# A nanobody against a Microvirga DUF1795 protein, one side chain at a time

On the surface of the DUF1795 domain-containing protein from Microvirga, an arginine projected from a strand with a lysine close beside it. An aspartate on a nearby helix complicated this positive patch, and loops bearing glycine, proline, leucine and tyrosine made up much of the remaining site. The binder was a 120-residue nanobody.

Target sequence: MSRFLRLLSSWSFCLSLFLIPAYIPQAAAEVARSPIPAQVVQIDGYPFPAKLAGLVRGLKTDYGTPGLGFSVRYETPGEGWVDIFIYDLGYDLTSSNARQNSIEQRDSALDDIKTAVSAGSYQEAKLITKADANPYAKAHLMITQRGTTRDSFIFITVAKKHFVKIRYTTSARNAEKLAEKFASEYARLLK

Starting nanobody: EVQLLESGGGEVQPGGSLRLSCAASGFNLIRYLVSWYRQAPGKQREWVSEINRNGKTFYAESVKGRFTISRDNAKNTLYLQMSSLRAEDTAVYYCAKINLDALDPYSPHWGQGTLVTVKP

Co-folded model of the target and the binder:
Amino acid sequence: MSRFLRLLSSWSFCLSLFLIPAYIPQAAAEVARSPIPAQVVQIDGYPFPAKLAGLVRGLKTDYGTPGLGFSVRYETPGEGWVDIFIYDLGYDLTSSNARQNSIEQRDSALDDIKTAVSAGSYQEAKLITKADANPYAKAHLMITQRGTTRDSFIFITVAKKHFVKIRYTTSARNAEKLAEKFASEYARLLK
Amino acid sequence: EVQLLESGGGEVQPGGSLRLSCAASGFNLIRYLVSWYRQAPGKQREWVSEINRNGKTFYAESVKGRFTISRDNAKNTLYLQMSSLRAEDTAVYYCAKINLDALDPYSPHWGQGTLVTVKP
Repeated sequence: MSRFLRLLSSWSFCLSLFLIPAYIPQAAAEVARSPIPAQVVQIDGYPFPAKLAGLVRGLKTDYGTPGLGFSVRYETPGEGWVDIFIYDLGYDLTSSNARQNSIEQRDSALDDIKTAVSAGSYQEAKLITKADANPYAKAHLMITQRGTTRDSFIFITVAKKHFVKIRYTTSARNAEKLAEKFASEYARLLK
Repeated sequence: EVQLLESGGGEVQPGGSLRLSCAASGFNLIRYLVSWYRQAPGKQREWVSEINRNGKTFYAESVKGRFTISRDNAKNTLYLQMSSLRAEDTAVYYCAKINLDALDPYSPHWGQGTLVTVKP
């Protein structure tokens, strides 16, 4: 009788644990990746040519939430990658507020990278430079992820009522020159 | 250190009302996108509502007209007033801080959630 009652008690405790919903972050379920048809060279009026500054266009990522928008990846296998983000966070962006909002978004991106270090997603992030330049608010970091350190560049501007953010990540020797070339070419396409 | 603490969940009859709160610490709500999500048993987490920096509000079609999001910037707290509740609103409700510049893909910071149960 006592052994049978103990087994029932153990079962009851297990069943009670299943009554509490498990919280599981589903970042992948909130993010949808899709190929861009070869003939498409614009998305929502923003340019995305098949090649840009020597890099090949990859997948579009849709973040599935109002204000988070989408991104398009450019890459050369084995060297690095670039993401171009188009988003607004629900801001009413205008020509008169575009510069200050770009600067604030660059600083918010730097804070997000600090959070990613604290959360263990990056092992280290070191700010090298930042500049409130035109057309971009800029930053340059060295970021360590999975034991590998790379240059990471942030370029943020506003075009057509959205933030345009470029995250350029590379191991190349000329990292700054390459990132600036990419950002400059994209700025010309946005005109 | 970022923290989000949801409260105000409970059991309610159909047609009833509840007010959820999300107290934020370690960051300023107005600088980030902070939104309400929910997850019903056996379903994917879904977006419910958000409020932007300018106070403009957005709602999923399933809750539009029944739910109201608001924010108290001085208390660094987000609210969700839910009314005309239905059985399909039964879920764990979360607030989330969205980090656009974390690892690829983006990585939200989630609260612990608060359970809302609408009895059949």

A script chose the substitutions and made each variant from the best design so far, called the incumbent. Every structure and every effect on binding described here came from computation, and none from experiment. Residues are numbered sequentially along each chain, without an antibody numbering scheme.

In the starting model, the nanobody's third binding loop, CDR3, placed D101 in salt bridges with that lysine and arginine, target K165 and R167, but also near the like charge of target D112. Binder L100, L103 and Y106 supplied nonpolar contacts around it. Binder L33 in CDR1 rested against target L68 and L89, binder R53 in CDR2 paired with target E104, and the framework's W47 covered target T65 and P66.

## The nonpolar side chains of CDR3

The L103E and Y106N variant's predicted affinity probably stayed level with the starting design, which remained the incumbent. Binder L103 had touched target Y122 and Q145, while binder Y106 had lain against target V31, Y63 and L68. The replacements offered less nonpolar surface, but the variant could not be placed reliably on the target, so the tie was weak evidence that those contacts were dispensable.

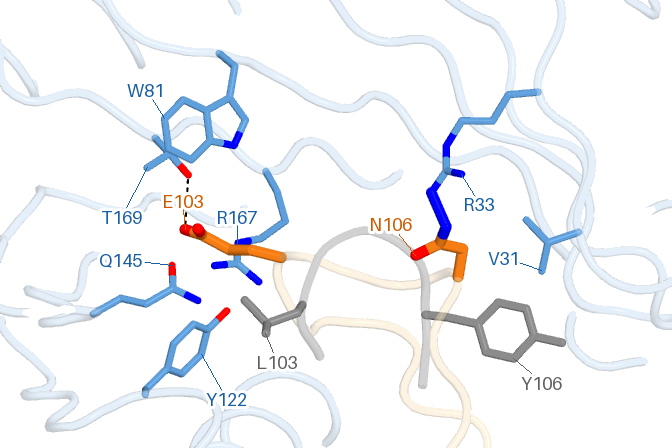
Binder L103E and Y106N with target residues including V31, Y122 and Q145, with old side chains in gray, new ones in orange and the target's in blue. Dashes in these pictures mark polar contacts in a single prediction; the text goes by what most predictions agree on, which may be fewer bonds.

With L100I and L103I, the modelled complex seemed about as tightly bound, and the incumbent stayed. Binder I100 still touched target Y87, although its backbone hydrogen bond moved from target D112 to K165. Binder I103 kept the contacts with target Y122 and Q145, and a shift in pose brought binder V2 against target T115. Isoleucine matches leucine in size and nonpolar character, which may explain the even result.

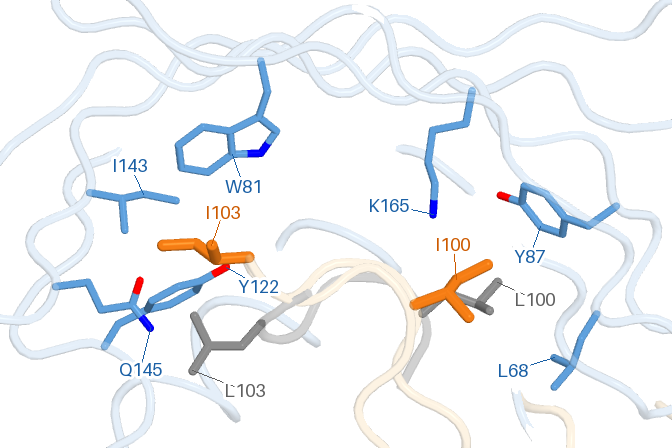
Binder L100I and L103I with target residues including Y87, Y122, Q145 and K165.

## CDR2 and the middle of CDR3

It seemed from the prediction that the N52F and L103P variant bound more strongly than the incumbent, so it took over. Binder N52 had touched only target G90, whereas F52 also spread across target P66 and G67. Glycines leave the backbone exposed, offering a plausible resting place for an aromatic ring. Binder P103 kept target Y122 and Q145 and added S121.

The pose also moved, pairing binder R31 with target E104 and bringing binder Y32 and N54 against target S108 and D92, respectively. Either substitution, or both, could have produced the gain.

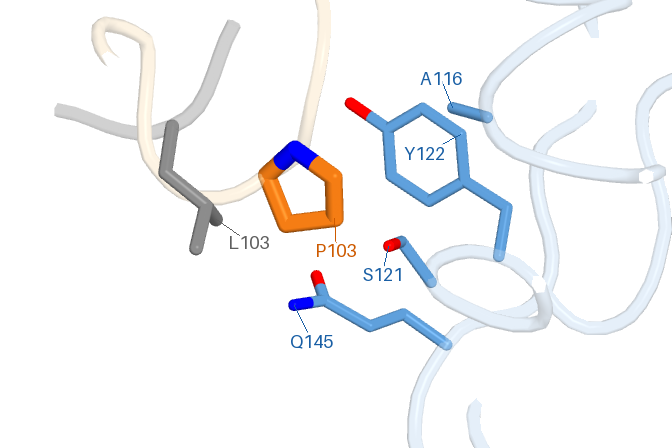
Binder L103P with target A116, S121, Y122 and Q145.

The E50M and D101W variant's computed affinity probably sank below the incumbent's, and it was discarded. Binder M50 touched target T65 where E50 had touched P66. Binder W101 lay against target I113, Y122, I154 and R167 and hydrogen-bonded to Y122, but the aspartate's salt bridges to K165 and R167 were gone. Binder R31 also lost target E104 as the pose shifted. Added bulk may have been poor compensation for charge pairing, although E50M could have shared the blame.

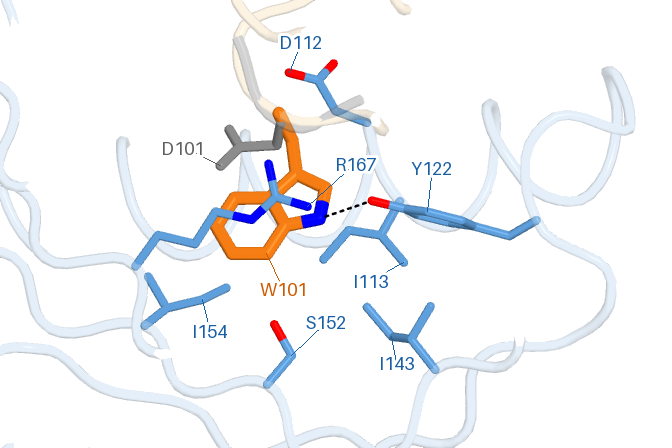
Binder D101W with target residues including I113, Y122, I154 and R167.

## Around the target's helix

With R31K and N99H, the predicted complex seemed just as tightly bound, and neither substitution was kept. Binder R31 had formed a salt bridge with target E104 and a hydrogen bond with S108, while K31 only grazed target S108 and D111. Binder H99 rested on target T115, giving up the asparagine's hydrogen bond to the backbone of target D112. The contacts did not explain why these losses cost so little.

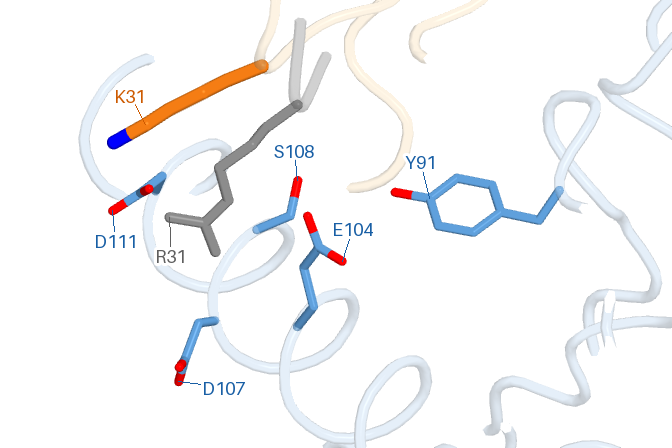
Binder R31K with target residues including E104, S108 and D111.

The Y32L and Y106L variant appeared, by computation, to bind about as strongly as the incumbent, which held its place. Binder position 32 traded target S108 for D112 and T115. Binder position 106 kept target V31 but exchanged Y63 and L68 for R33. In the shifted pose, binder R31 switched its salt bridge from target E104 to D111, so gains and losses may have roughly cancelled.

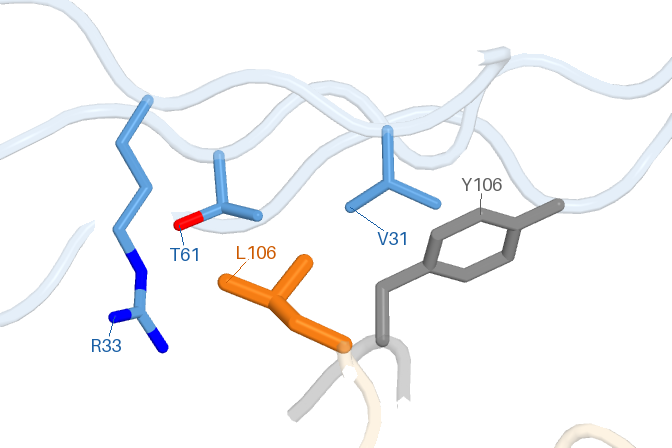
Binder Y106L with target V31, R33 and T61, with the old binder laid onto the new pose.

The R53W and P103V variant's predicted affinity probably fell far below the incumbent's, and it was dropped. Binder R53 had leaned on target Y91, hydrogen-bonded to it and paired with target E104, while binder P103 had met target S121, Y122 and Q145. Tryptophan cannot form a salt bridge, and valine lacks proline's backbone constraint. Either change might have mattered, but no trustworthy pose emerged to show what happened.

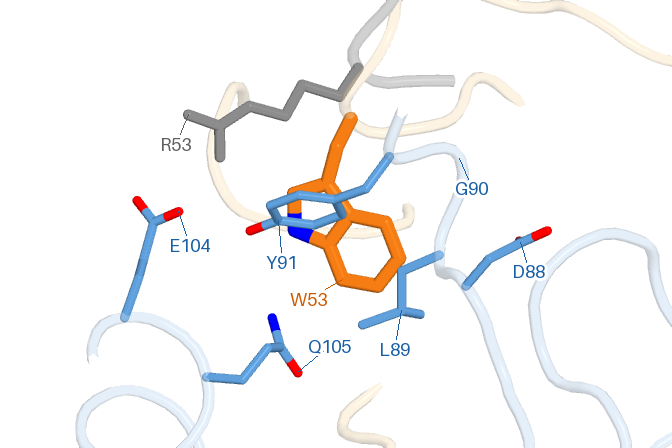
Binder R53W with target residues including G90, Y91 and E104, with the variant laid onto the earlier design's pose.

## CDR3 at the positive patch

With A102G and S107E, the modelled complex seemed more tightly bound, and this variant became the incumbent. Binder position 102 only brushed target A116 and Y122 before and after, and position 107 had no lasting target contact in either form. Elsewhere, binder D101 settled against target K165 and binder Y106 reached target F85, while binder N99, P103 and P105 lost contacts. Glycine's flexibility may have let the loop adjust, but the contacts gave no clear explanation.

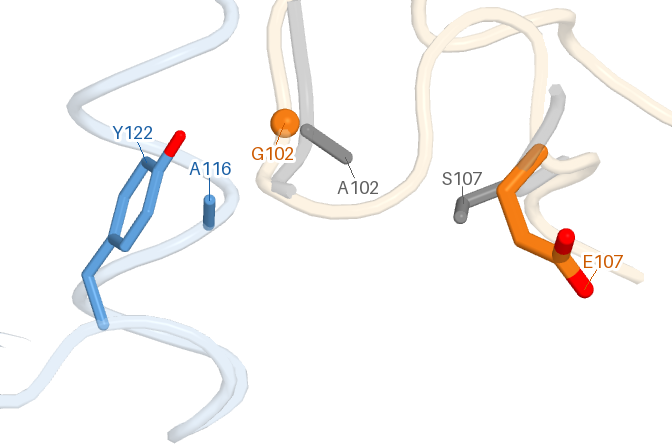
Binder A102G and S107E with target A116 and Y122.

It seemed from the model that the F58Y and D101E variant bound far more strongly than the incumbent, and both substitutions were carried forward. Binder E101 kept the salt bridges to target K165 and R167, lay against target A109, I113 and R167, and no longer held its charge close to target D112. Binder Y58 lost the phenylalanine's contact with target P66.

Glutamate is one methylene longer than aspartate, which plausibly let it reach the positive pair with less repulsion from the helix. The pose shifted too, however, and no variant separated D101E from F58Y.

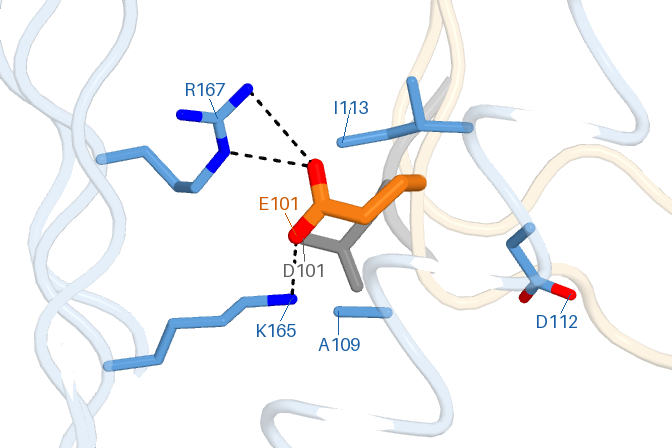
Binder D101E with target A109, D112, I113, K165 and R167.

## Binder position 100 and the surrounding loops

The L33V, N54S and L100P variant's computed affinity probably sank far below the incumbent's, so it was set aside. Binder V33 still touched target L68. Binder N54 had hydrogen-bonded to target G90 and D92, but S54 merely skimmed that loop. Binder L100 had contacted target L89 and S108 and made backbone hydrogen bonds to D112 and K165, all of which P100 lost. Proline has no backbone NH to donate and restricts a loop's shape, though its share of this result was uncertain.

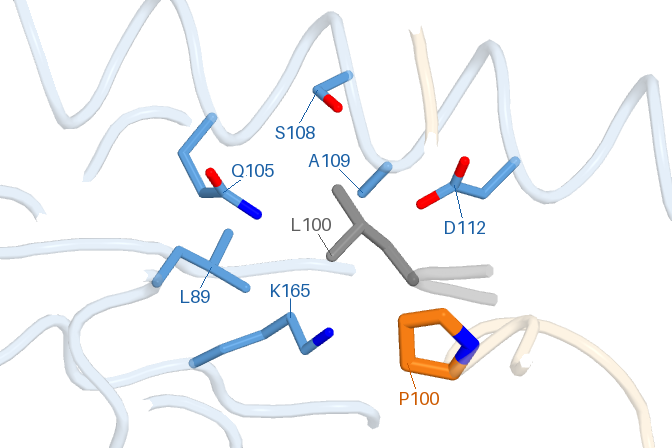
Binder L100P with target residues including L89, S108, D112 and K165.

With only L33V and L100P, the predicted complex seemed far more loosely bound, and the incumbent stayed. Binder V33 kept target L68, while P100 rested against target D112 without the old hydrogen bonds. Binder N54, although retained, lost its backbone-to-backbone bond with target G90 as the pose moved. N54S was therefore not needed for a large drop.

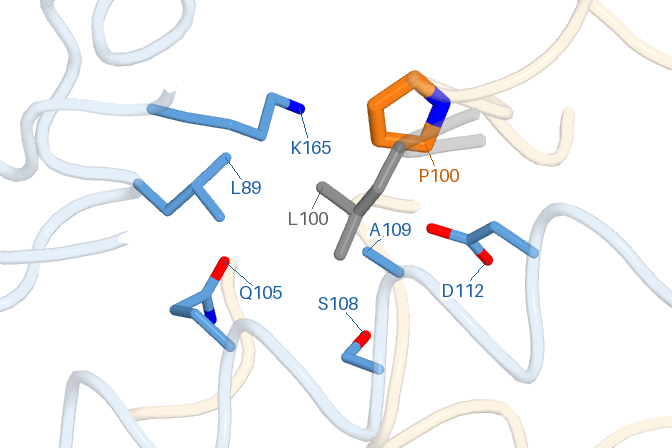
Binder L100P with target L89, Q105, S108, A109, D112 and K165.

The N54S and L100P variant appeared in the prediction to bind far less strongly than the incumbent and was not kept. Binder S54 held a hydrogen bond to the backbone of target G90 but let go of D92, and P100 scarcely reached target D112 and K165. Binder E101 also lost its close fit against target R167. The large drop thus did not require L33V either. L100P was the common factor, but it had not been tried alone.

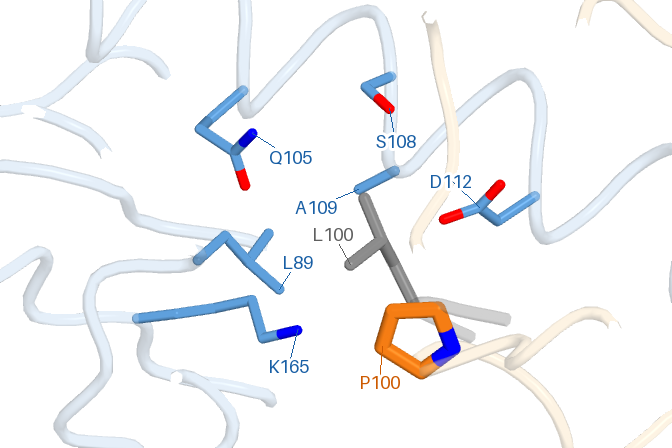
Binder L100P with target residues including A109, D112 and K165.

The L33V, L100P and D104R variant's modelled affinity probably fell below that of the incumbent, which remained. Binder V33 had only a faint hold on target L68 and L89, as did P100 on target D112 and K165. Adding D104R made the loss milder than with L33V and L100P alone, yet binder position 104 had no stable target contact as either residue. The charge reversal may have acted indirectly, through loop shape or longer-range electrostatics.

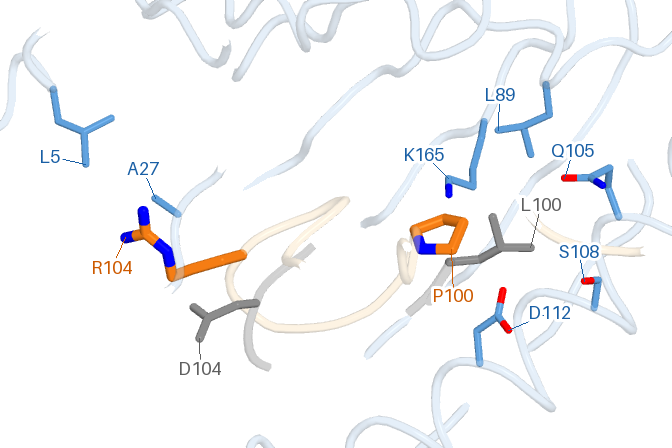
Binder L100P and D104R with target residues including L89, S108, D112 and K165.

With Y32S, L33V and L100P, the computed complex seemed more loosely bound, and the incumbent stood. Binder Y32 had hydrogen-bonded to target D112 and the backbone of S108, whereas S32 made no lasting contact. Binder V33 left target L68 and only grazed L89, and P100 lay against target D112. This loss was also milder than with L33V and L100P alone, which the contacts did not readily explain.

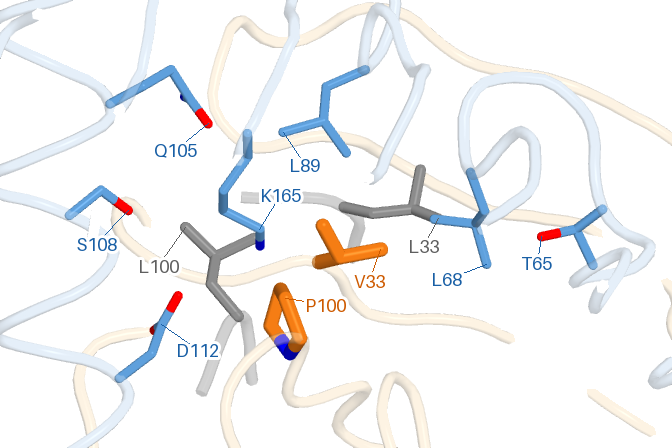
Binder L100P and L33V with target residues including L68, L89, D112 and K165.

It seemed from the prediction that the V34M, L100P and D104R variant bound more strongly than the incumbent, and it replaced it. Binder positions 34 and 104 had no persistent target contact before or after, and P100 again traded the leucine's contacts for a light touch on target D112 and K165. The visible gains lay in the framework, where the shifted pose set binder W47 against target T65 and P66 and gave it a backbone hydrogen bond to target E30.

Proline was therefore tolerated in some company. This variant differed from the L33V, L100P and D104R variant only in keeping L33 and adding V34M, so either or both of those CDR1 differences may have helped seat the nanobody.

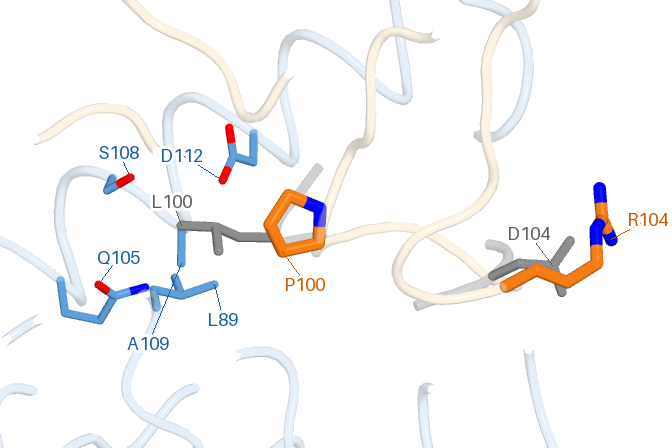
Binder L100P and D104R with target L89, Q105, S108, A109 and D112.

## The whole interface

That last variant was the best overall, with a confidently modelled interface and predicted binding far stronger than at the start. It carried V34M, N52F, F58Y, L100P, D101E, A102G, L103P, D104R and S107E.

Final nanobody: EVQLLESGGGEVQPGGSLRLSCAASGFNLIRYLMSWYRQAPGKQREWVSEIFRNGKTYYAESVKGRFTISRDNAKNTLYLQMSSLRAEDTAVYYCAKINPEGPRPYEPHWGQGTLVTVKP

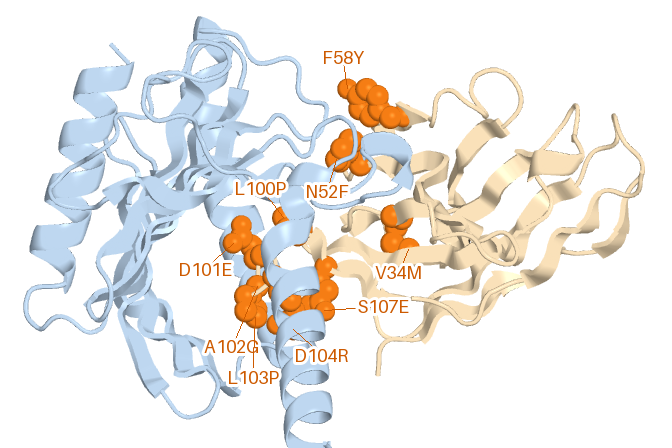
The final complex, with the target in pale blue, the binder in pale orange and side chains that differ from the start as orange spheres.

The predictions favored an acidic side chain at binder position 101, preferably glutamate, to pair with target K165 and R167 while fitting against A109, D112 and I113. They also favored rings over the target's loops: binder F52 on target G67, L68, L89 and G90, binder W47 and Y58 on target P66, binder P103 by target Y122, and binder P105 and Y106 on target Y63. Polar groups suited the helix, where binder R31, Y32, R53 and N99 met target D111, T115, S108 and D112, respectively. Several of these positions tolerated replacement, including 31, 32, 99 and 106.

The changes to avoid, each seen only alongside others, were tryptophan in place of the charged binder residues at 53 or 101, and smaller side chains at 33 or 54 combined with proline at 100. The predictions favored that proline only when binder L33, M34 and R104 accompanied it.